Student: What stands out at the binding site on this target, a BON domain-containing protein from Flavobacterium sp.?

Target: MEENKIVQEIIENNIDFNLNVNTVNVSVIGNNVTLKGIVYSNEEKDQIENIAWNAYGVKSVSNQLSIYNETTNKRFYNSLI

Starting nanobody: QVQLVESGGGLVQAGGSLRLACIASGRTRGILEMAWFRQAPGKEREFVAAIVWSRGTTYYGESVKGRFTISRDNAKNTVYLQMNRLKPEDTAVYFCAALKINVDSDNPYDGTDFWGQGTQVTVSS

In silico complex, binder last:
Amino acid sequence: MEENKIVQEIIENNIDFNLNVNTVNVSVIGNNVTLKGIVYSNEEKDQIENIAWNAYGVKSVSNQLSIYNETTNKRFYNSLI
Amino acid sequence: QVQLVESGGGLVQAGGSLRLACIASGRTRGILEMAWFRQAPGKEREFVAAIVWSRGTTYYGESVKGRFTISRDNAKNTVYLQMNRLKPEDTAVYFCAALKINVDSDNPYDGTDFWGQGTQVTVSS
């Protein structure tokens, strides 16, 4: 459990250091990493997956990141209340 | 938990300008968008402007386009609304809102909204 949190924080910090994205959630269970949230290109999606793979001890990465879509990203604009 | 605190409201004559600020604090990681809404007495809450936090893309309601500008200061977790050429119909309580994404949902856009207490703007003729 504490090892999972340490790996999670290392990955999160590397994402913050290398990309201007604050909408990524990293979940670590055992040697398995799950990535969820919103990024702004396929290149960022791949780069974040590579960051996760490079963390010590990681054996699998489930990349569930969604790419920012201008049609759906106007959440407040499209919400009339 | 995200706390939003607005400031900068007040009384101004028509044609004047005001600048609102909204400071976000608490667990602000995951905020996708921040926005301003307003509500005049007897009316429904109206969208004013929004900004995409990570990229700075902005959107405006039709009634304020060209007169209001939303902006942000990432270092201060602050969003601003510059209001120029104010009209009496701009009189309202202005609310800051933030959308934090929901990573546990099939749709991360189905997140949690956080709202400030509001700041009164009154434009006299």
């Amino acid at each position: 459990m504490e090892e999972n949190k340490i790996v999670q924080e290392i990955i999160e910090n590397n994402i913050d250091f290398n990309l201007n994205v604050n909408t990524v959630n990293v979940s670590v269970i055992g040697n398995n990493v799950t990535l969820k949230g919103i990024v702004y290109s396929n290149e960022e999606k791949d780069q974040i997956e590579n960051i996760a793979w490079n963390a010590y001890g990681v054996k699998s990465v489930s990349n569930q990141l969604s790419i920012y879509n201008e049609t759906t990203n106007k959440r407040f604009y499209n919400s009339l209340i | 938990q995200v706390q939003l605190v607005e400031s900068g409201g007040g009384l101004v004559q028509a044609g004047g300008s005001l600048r609102l600020a909204c400071i976000a604090s608490g667990r602000t990681r995951g905020i996708l968008e921040m926005a301003w809404f307003r509500q005049a007495p007897g009316k429904e809450r109206e969208f004013v402007a929004a900004i995409v936090w990570s990229r700075g893309t902005t959107y405006y309601g039709e009634s304020v386009k060209g007169r209001f500008t939303i902006s942000r200061d990432n270092a201060k977790n602050t969003v601003y609304l510059q209001m120029n050429r104010l009209k009496p119909e701009d009189t309202a309580v202005y609310f800051c809102a933030a959308l934090k994404i929901n990573v546990d949902s099939d749709n991360p856009y189905d997140g949690t909204d956080f709202w400030g207490q509001g700041t009164q703007v009154t434009v006299s003729s």

Tutor: A phenylalanine in a helix near the C-terminus, Phe76, which the binder surrounds with Glu33, Ala35, Phe37, Phe47, Ala97 and Leu99. The binder's CDR1 and CDR2 also meet the target loop around Asn22. Numbering is sequential along each chain, not an antibody scheme. All structures and binding effects here are computed, and only experiments could confirm them.

Student: Each trial starts from the best design so far, the template. How does predicted affinity change with A50F?

Tutor: It rises. In CDR2, Ala50 only grazes target Phe76, whereas phenylalanine lies against both Phe76 and Tyr77, probably filling space beside those rings. Binder Phe47 trades them for target Ser79, and Glu33 gains a hydrogen bond to target Tyr68. A50F joins the template.

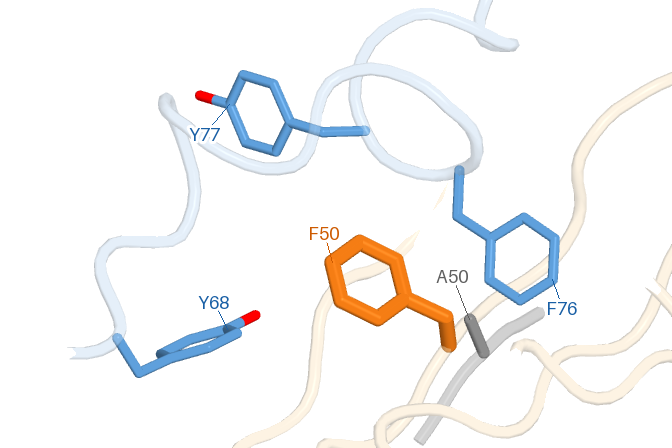
A50F near target Tyr68, Phe76 and Tyr77, with the old side chain gray, the new one orange and target residues blue. The close-ups each come from a single predicted structure, whose polar contacts are dashed; the text follows the consensus of the predictions, so the two can differ.

Student: Does Y59P leave predicted binding better or worse?

Tutor: Worse. Tyr59 in CDR2 rests against target Glu70 and Tyr77, while proline makes no lasting contact. It lacks the reach and may also strain the backbone.

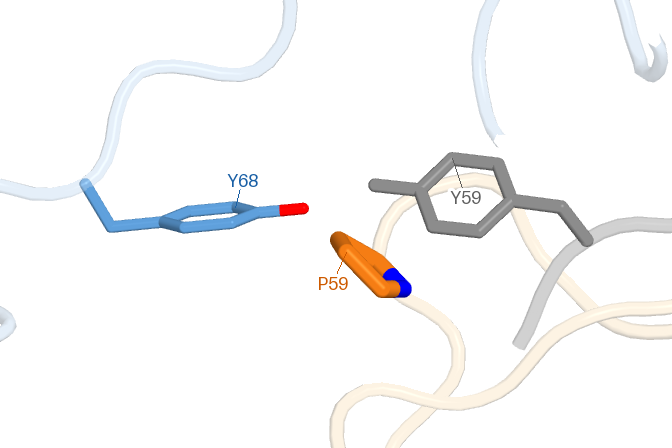
Y59P near target Tyr68, with the old binder laid onto the new pose.

Student: Is V103D predicted to be a poorer binder than the template?

Tutor: No, an equivalent one. Valine and aspartate both touch target Asn25, so this CDR3 position seems to tolerate charge. Val103 stays.

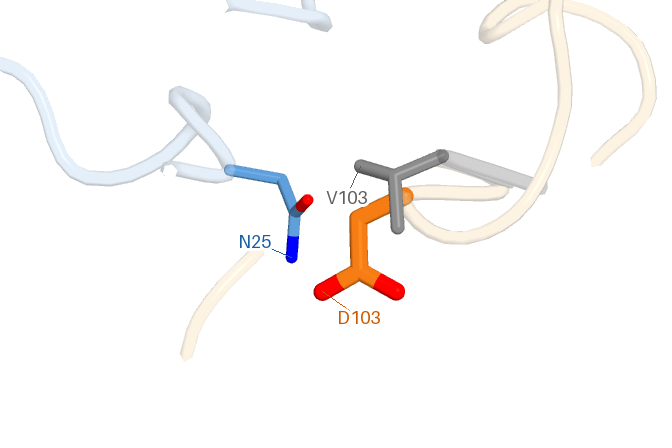
V103D beside target Asn25.

Student: Describe what L32F does to predicted affinity.

Tutor: It falls. Leu32 in CDR1 nestles among target Thr23, Ile38 and Tyr68, and phenylalanine loses Thr23. A branched side chain may fit this largely nonpolar spot better than a flat ring.

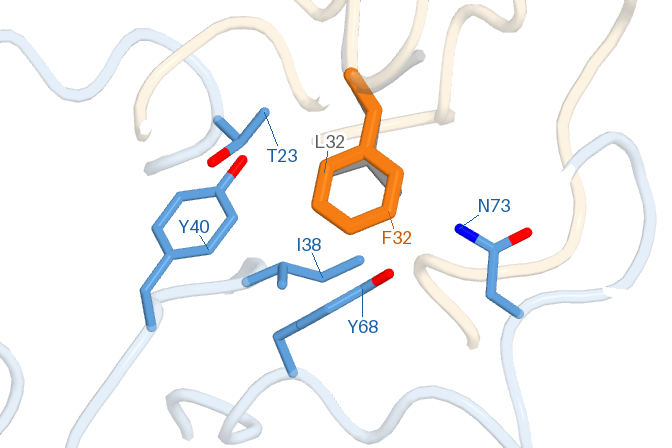
L32F among target Thr23, Ile38 and Tyr68.

Student: Is modelled binding better or worse with S54Q and R55D together?

Tutor: Far worse, with no reliable placement of the binder. In the template's CDR2, Ser54 hydrogen-bonds to target Asn22, while Arg55 bonds to the Asn20 backbone, lies against Tyr40 and forms a salt bridge with Glu44. Aspartate could repel Glu44, though neither replacement is tested alone.

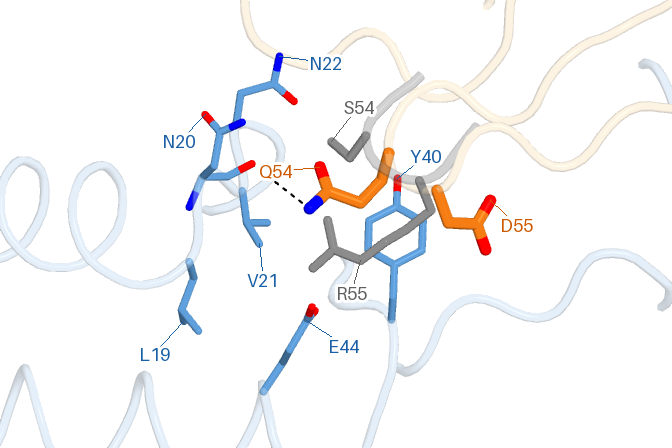
S54Q and R55D near target Asn20, Asn22, Tyr40 and Glu44.

Student: Should we expect poorer binding from L99I?

Tutor: No, about equal binding. Isoleucine keeps this CDR3 position against target Arg75 and Phe76, plausibly because it matches leucine in size and hydrophobicity. The template is unchanged.

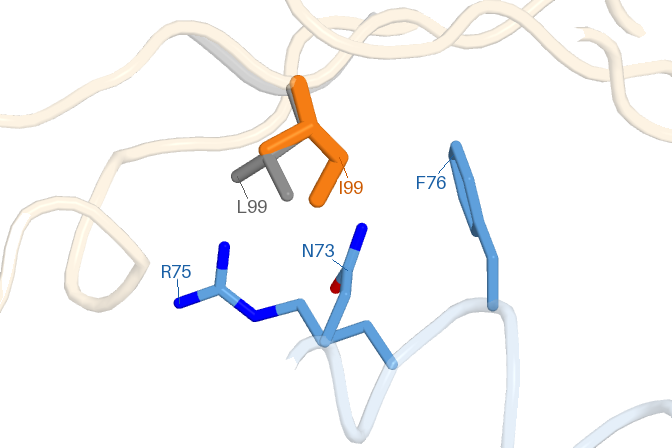
L99I beside target Arg75 and Phe76.

Student: What happens to predicted affinity with I31T and S54Y?

Tutor: It falls. Thr31 in CDR1 lacks the hydrogen bond from Ile31's backbone to target Asn22, though Tyr54 keeps serine's partners, Asn22 and Tyr40. Binder Arg29 also loses its salt bridge to target Asp16, and Leu32 leaves target Thr23. Either replacement could be unsettling CDR1.

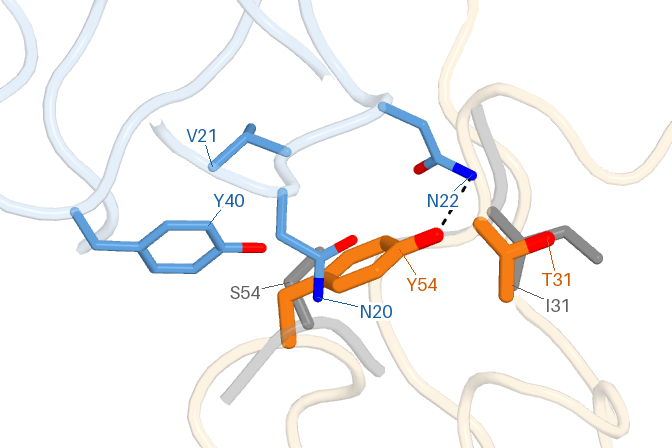
I31T and S54Y near target Asn22 and Tyr40.

Student: Tell me whether V103S makes predicted binding better or worse.

Tutor: Neither; it looks about equal. Serine touches target Asn25 just as valine and aspartate do, suggesting that this contact needs no particular chemistry. Valine remains.

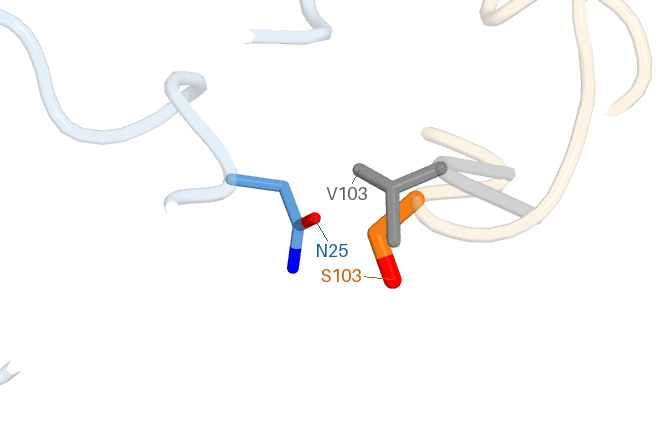
V103S beside target Asn25.

Student: Is V52F a poorer binder in the model?

Tutor: Yes. Val52 in CDR2 contacts target Tyr40 and Tyr68. Phenylalanine keeps Tyr68 but exchanges Tyr40 for Glu70 and Lys74, while binder Phe37 and Phe47 lose target Ser79. The ring may be too large for valine's place.

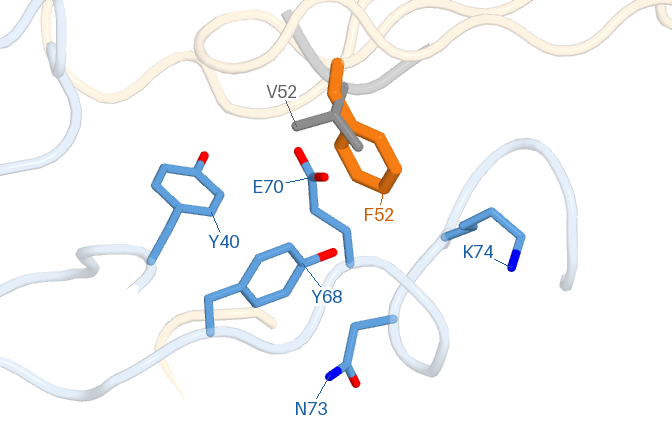
V52F among target Tyr40, Tyr68, Glu70 and Lys74.

Student: How does predicted affinity respond to Y59W with A98Y?

Tutor: It falls. Trp59 retains target Tyr77 but drops Glu70, and CDR3 position 98 only brushes target Phe76 with either side chain. Binder Phe50 also loses Phe76. The added bulk may disturb the fit, but the two replacements cannot be separated.

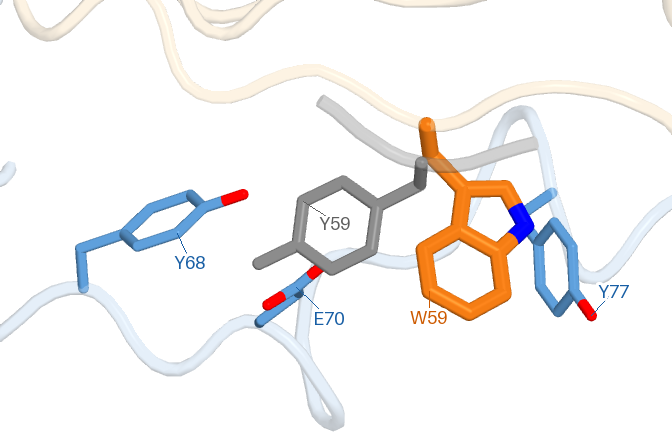
Y59W near target Tyr68, Glu70 and Tyr77.

Student: Do L32R and L99Y together make modelled binding better or worse?

Tutor: Far worse, and the complex is too uncertain to read new contacts. Arginine would bring charge to Leu32's place beside target Ile38 and Tyr68, and tyrosine would add bulk beside Arg75 and Phe76. This trial alone cannot assign the cause.

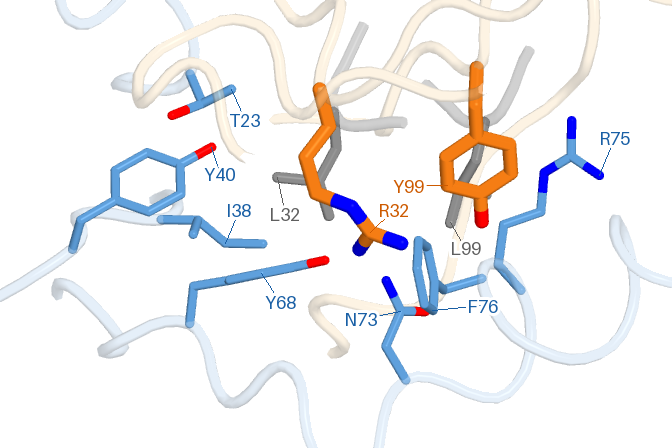
L32R and L99Y near target Ile38, Tyr68, Arg75 and Phe76.

Student: Is F50V predicted to bind more poorly?

Tutor: Yes. Valine keeps target Phe76 but not Tyr77, and binder Phe37 and Phe47 lose target Ser79. Like alanine, it seems too short to span both rings.

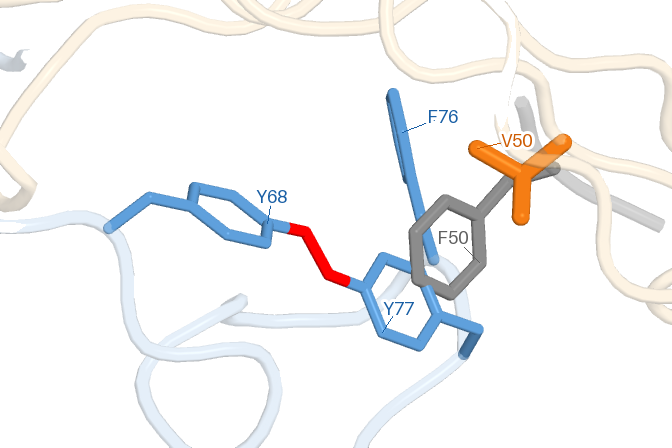
F50V near target Phe76 and Tyr77.

Student: Describe the change in predicted affinity from S54D with L99Y.

Tutor: It rises. Asp54 keeps serine's contacts with target Asn22 and Tyr40, adding Val21 and a hydrogen bond to the Asn22 backbone; a short carboxylate is a good acceptor for such bonds. Tyr99 keeps target Arg75 and Phe76, and binder Glu33 gains a bond to the Arg75 backbone. Both replacements enter the template and share the credit. Since Tyr99 is accommodated here, L32R becomes the likelier cause of that earlier pair's result.

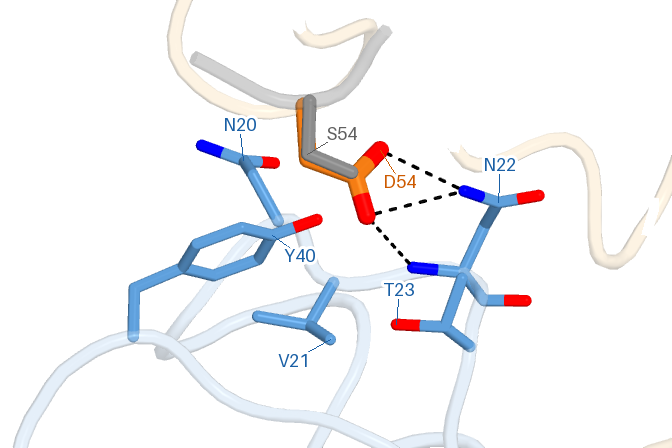
S54D beside target Val21, Asn22 and Tyr40.

Student: Is predicted binding better or worse with Y99H and G111E?

Tutor: Better. His99 stays against target Arg75 and Phe76. In CDR3, Glu111 just skims target Thr72 and Asn73, where glycine has no stable contact. Binder Val103 gains a backbone hydrogen bond to target Asn25, but Asp106 loses a salt bridge to target Lys36. These contacts do not clearly explain the gain. Both replacements are carried forward.

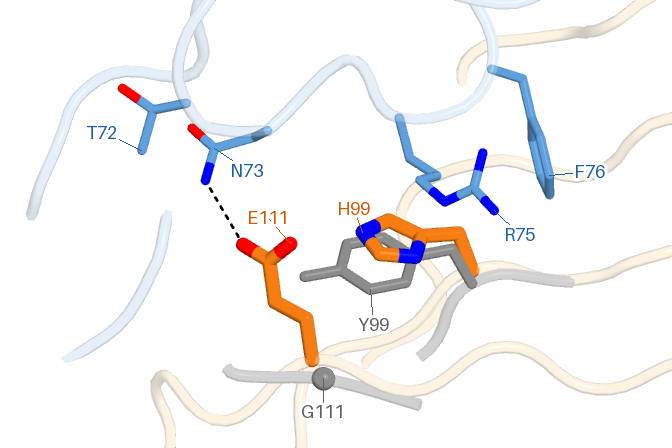
Y99H and G111E near target Thr72, Asn73, Arg75 and Phe76.

Student: Is D54W expected to be a poorer binder?

Tutor: Yes. Tryptophan spreads over target Asn20, Val21, Asn22 and Tyr40 but gives up aspartate's hydrogen bonds to Asn22. Binder Ile31 loses its bond to Asn22 too. Polar pairing seems to matter more here than surface covered.

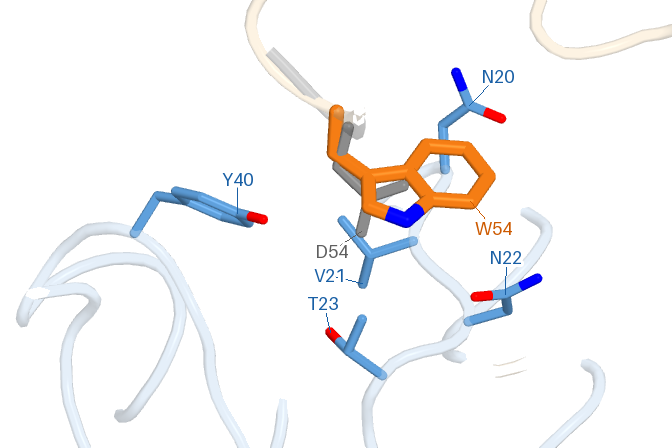
D54W near target Asn20, Val21, Asn22 and Tyr40.

Student: What does E111R do to predicted affinity?

Tutor: It falls. Unlike glutamate, arginine reaches target Phe76, but the binder shifts, and its Glu33 loses target Lys74 and the backbone bonds to Arg75 and Phe76. Positive charge may be unwelcome near Lys74 and Arg75.

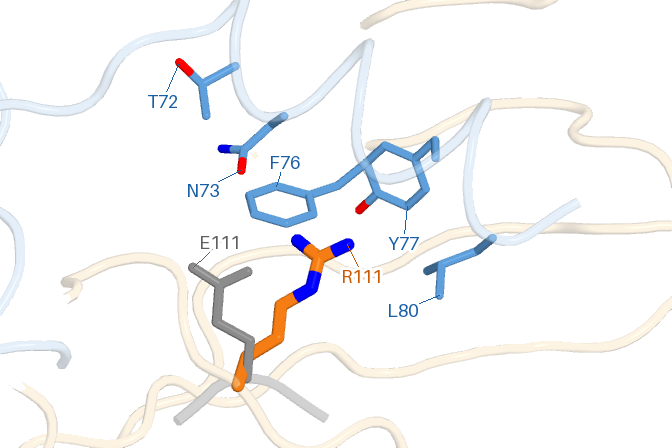
E111R near target Thr72, Asn73 and Phe76.

Student: Tell me whether R29K with D104T is better or worse for modelled binding.

Tutor: Far worse. Arg29 in CDR1 hydrogen-bonds to the backbone of target Val24, which lysine merely brushes. CDR3 position 104 hardly meets target Asn25 before or after. Binder Glu33 again loses its bonds to the target backbone. Arginine's forked, hydrogen-donating tip may matter, but D104T could contribute.

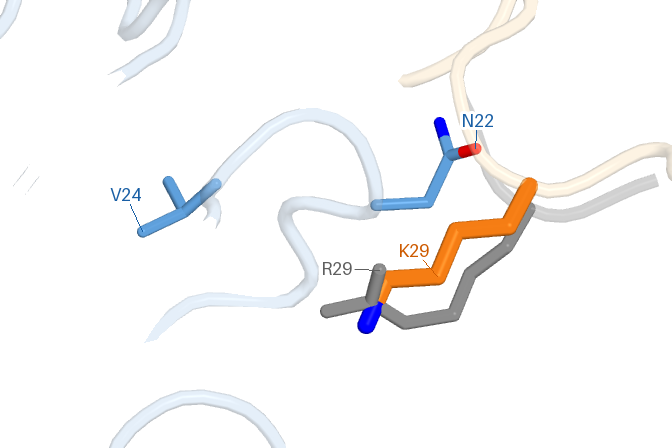
R29K near target Asn22 and Val24.

Student: Is the F50L variant a poorer binder by prediction?

Tutor: Yes. Leucine keeps target Lys74 and Phe76 but misses Tyr77, and binder Tyr59 loses its hydrogen bond to Lys74. Of the side chains tried here, only phenylalanine reaches Tyr77, which may explain its advantage.

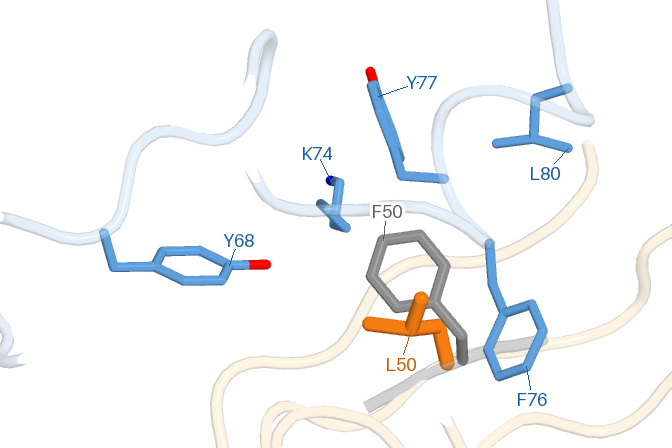
F50L among target Lys74, Phe76 and Tyr77.

Student: How does predicted affinity change with I31L and I101N?

Tutor: It falls sharply. Leu31 preserves the backbone bond to target Asn22. Asn101 in CDR3 keeps isoleucine's contact with target Thr23, adding a bond to its backbone and contact with Ile38. The contacts do not explain the drop; burying a polar amide may be costly, but neither replacement is isolated.

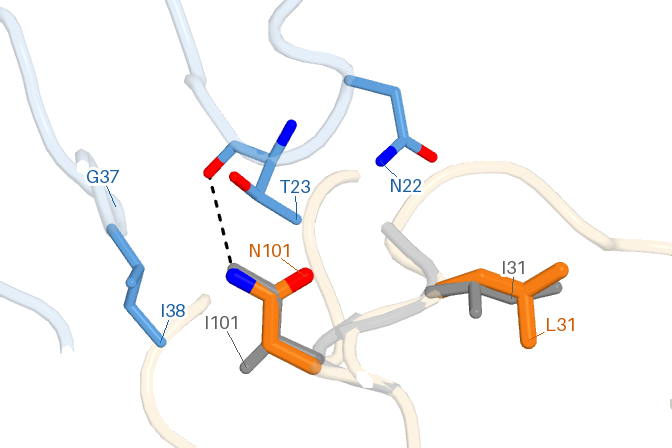
I31L and I101N near target Asn22, Thr23 and Ile38.

Student: Which design comes out best overall?

Tutor: The one carrying A50F, S54D, L99H and G111E. It is predicted to bind far better than the starting nanobody, with moderate confidence in the modelled interface.

Final nanobody: QVQLVESGGGLVQAGGSLRLACIASGRTRGILEMAWFRQAPGKEREFVAFIVWDRGTTYYGESVKGRFTISRDNAKNTVYLQMNRLKPEDTAVYFCAAHKINVDSDNPYDETDFWGQGTQVTVSS

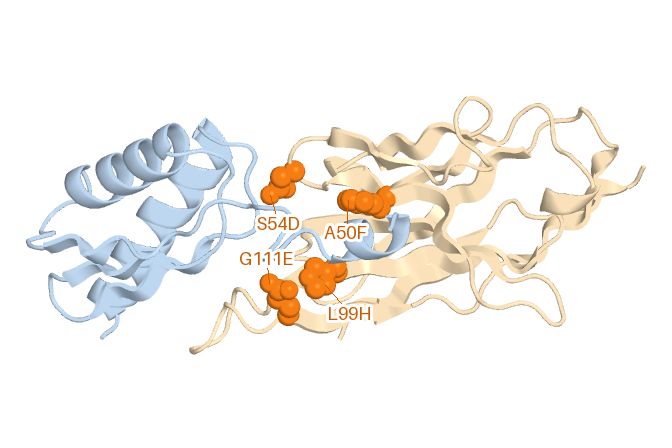
The whole final complex, with the target pale blue, the binder pale orange and side chains that differ from the start as orange spheres.

Student: What does this target want from a binder?

Tutor: At the target's Phe76 and Tyr77, the predictions favor an aromatic ring at binder position 50, with Tyr59 alongside and Glu33 bonding to the target backbone. Position 99 meets Arg75 and Phe76 with either aliphatic or aromatic side chains. Around target Asn22, they favor a small hydrogen-bonding residue at 54, with Arg55 paired to target Glu44 and Arg29 to the Val24 backbone. Against target Tyr68, they favor the aliphatic Leu32 and Val52. Position 103 appears permissive.

They disfavor large rings at 32, 52 and 54, smaller side chains at 50, proline at 59 and arginine at 111. Arginine at 32, an acid at 55, lysine at 29 and replacing Ile31 or Ile101 also look risky, though that evidence comes only from paired replacements.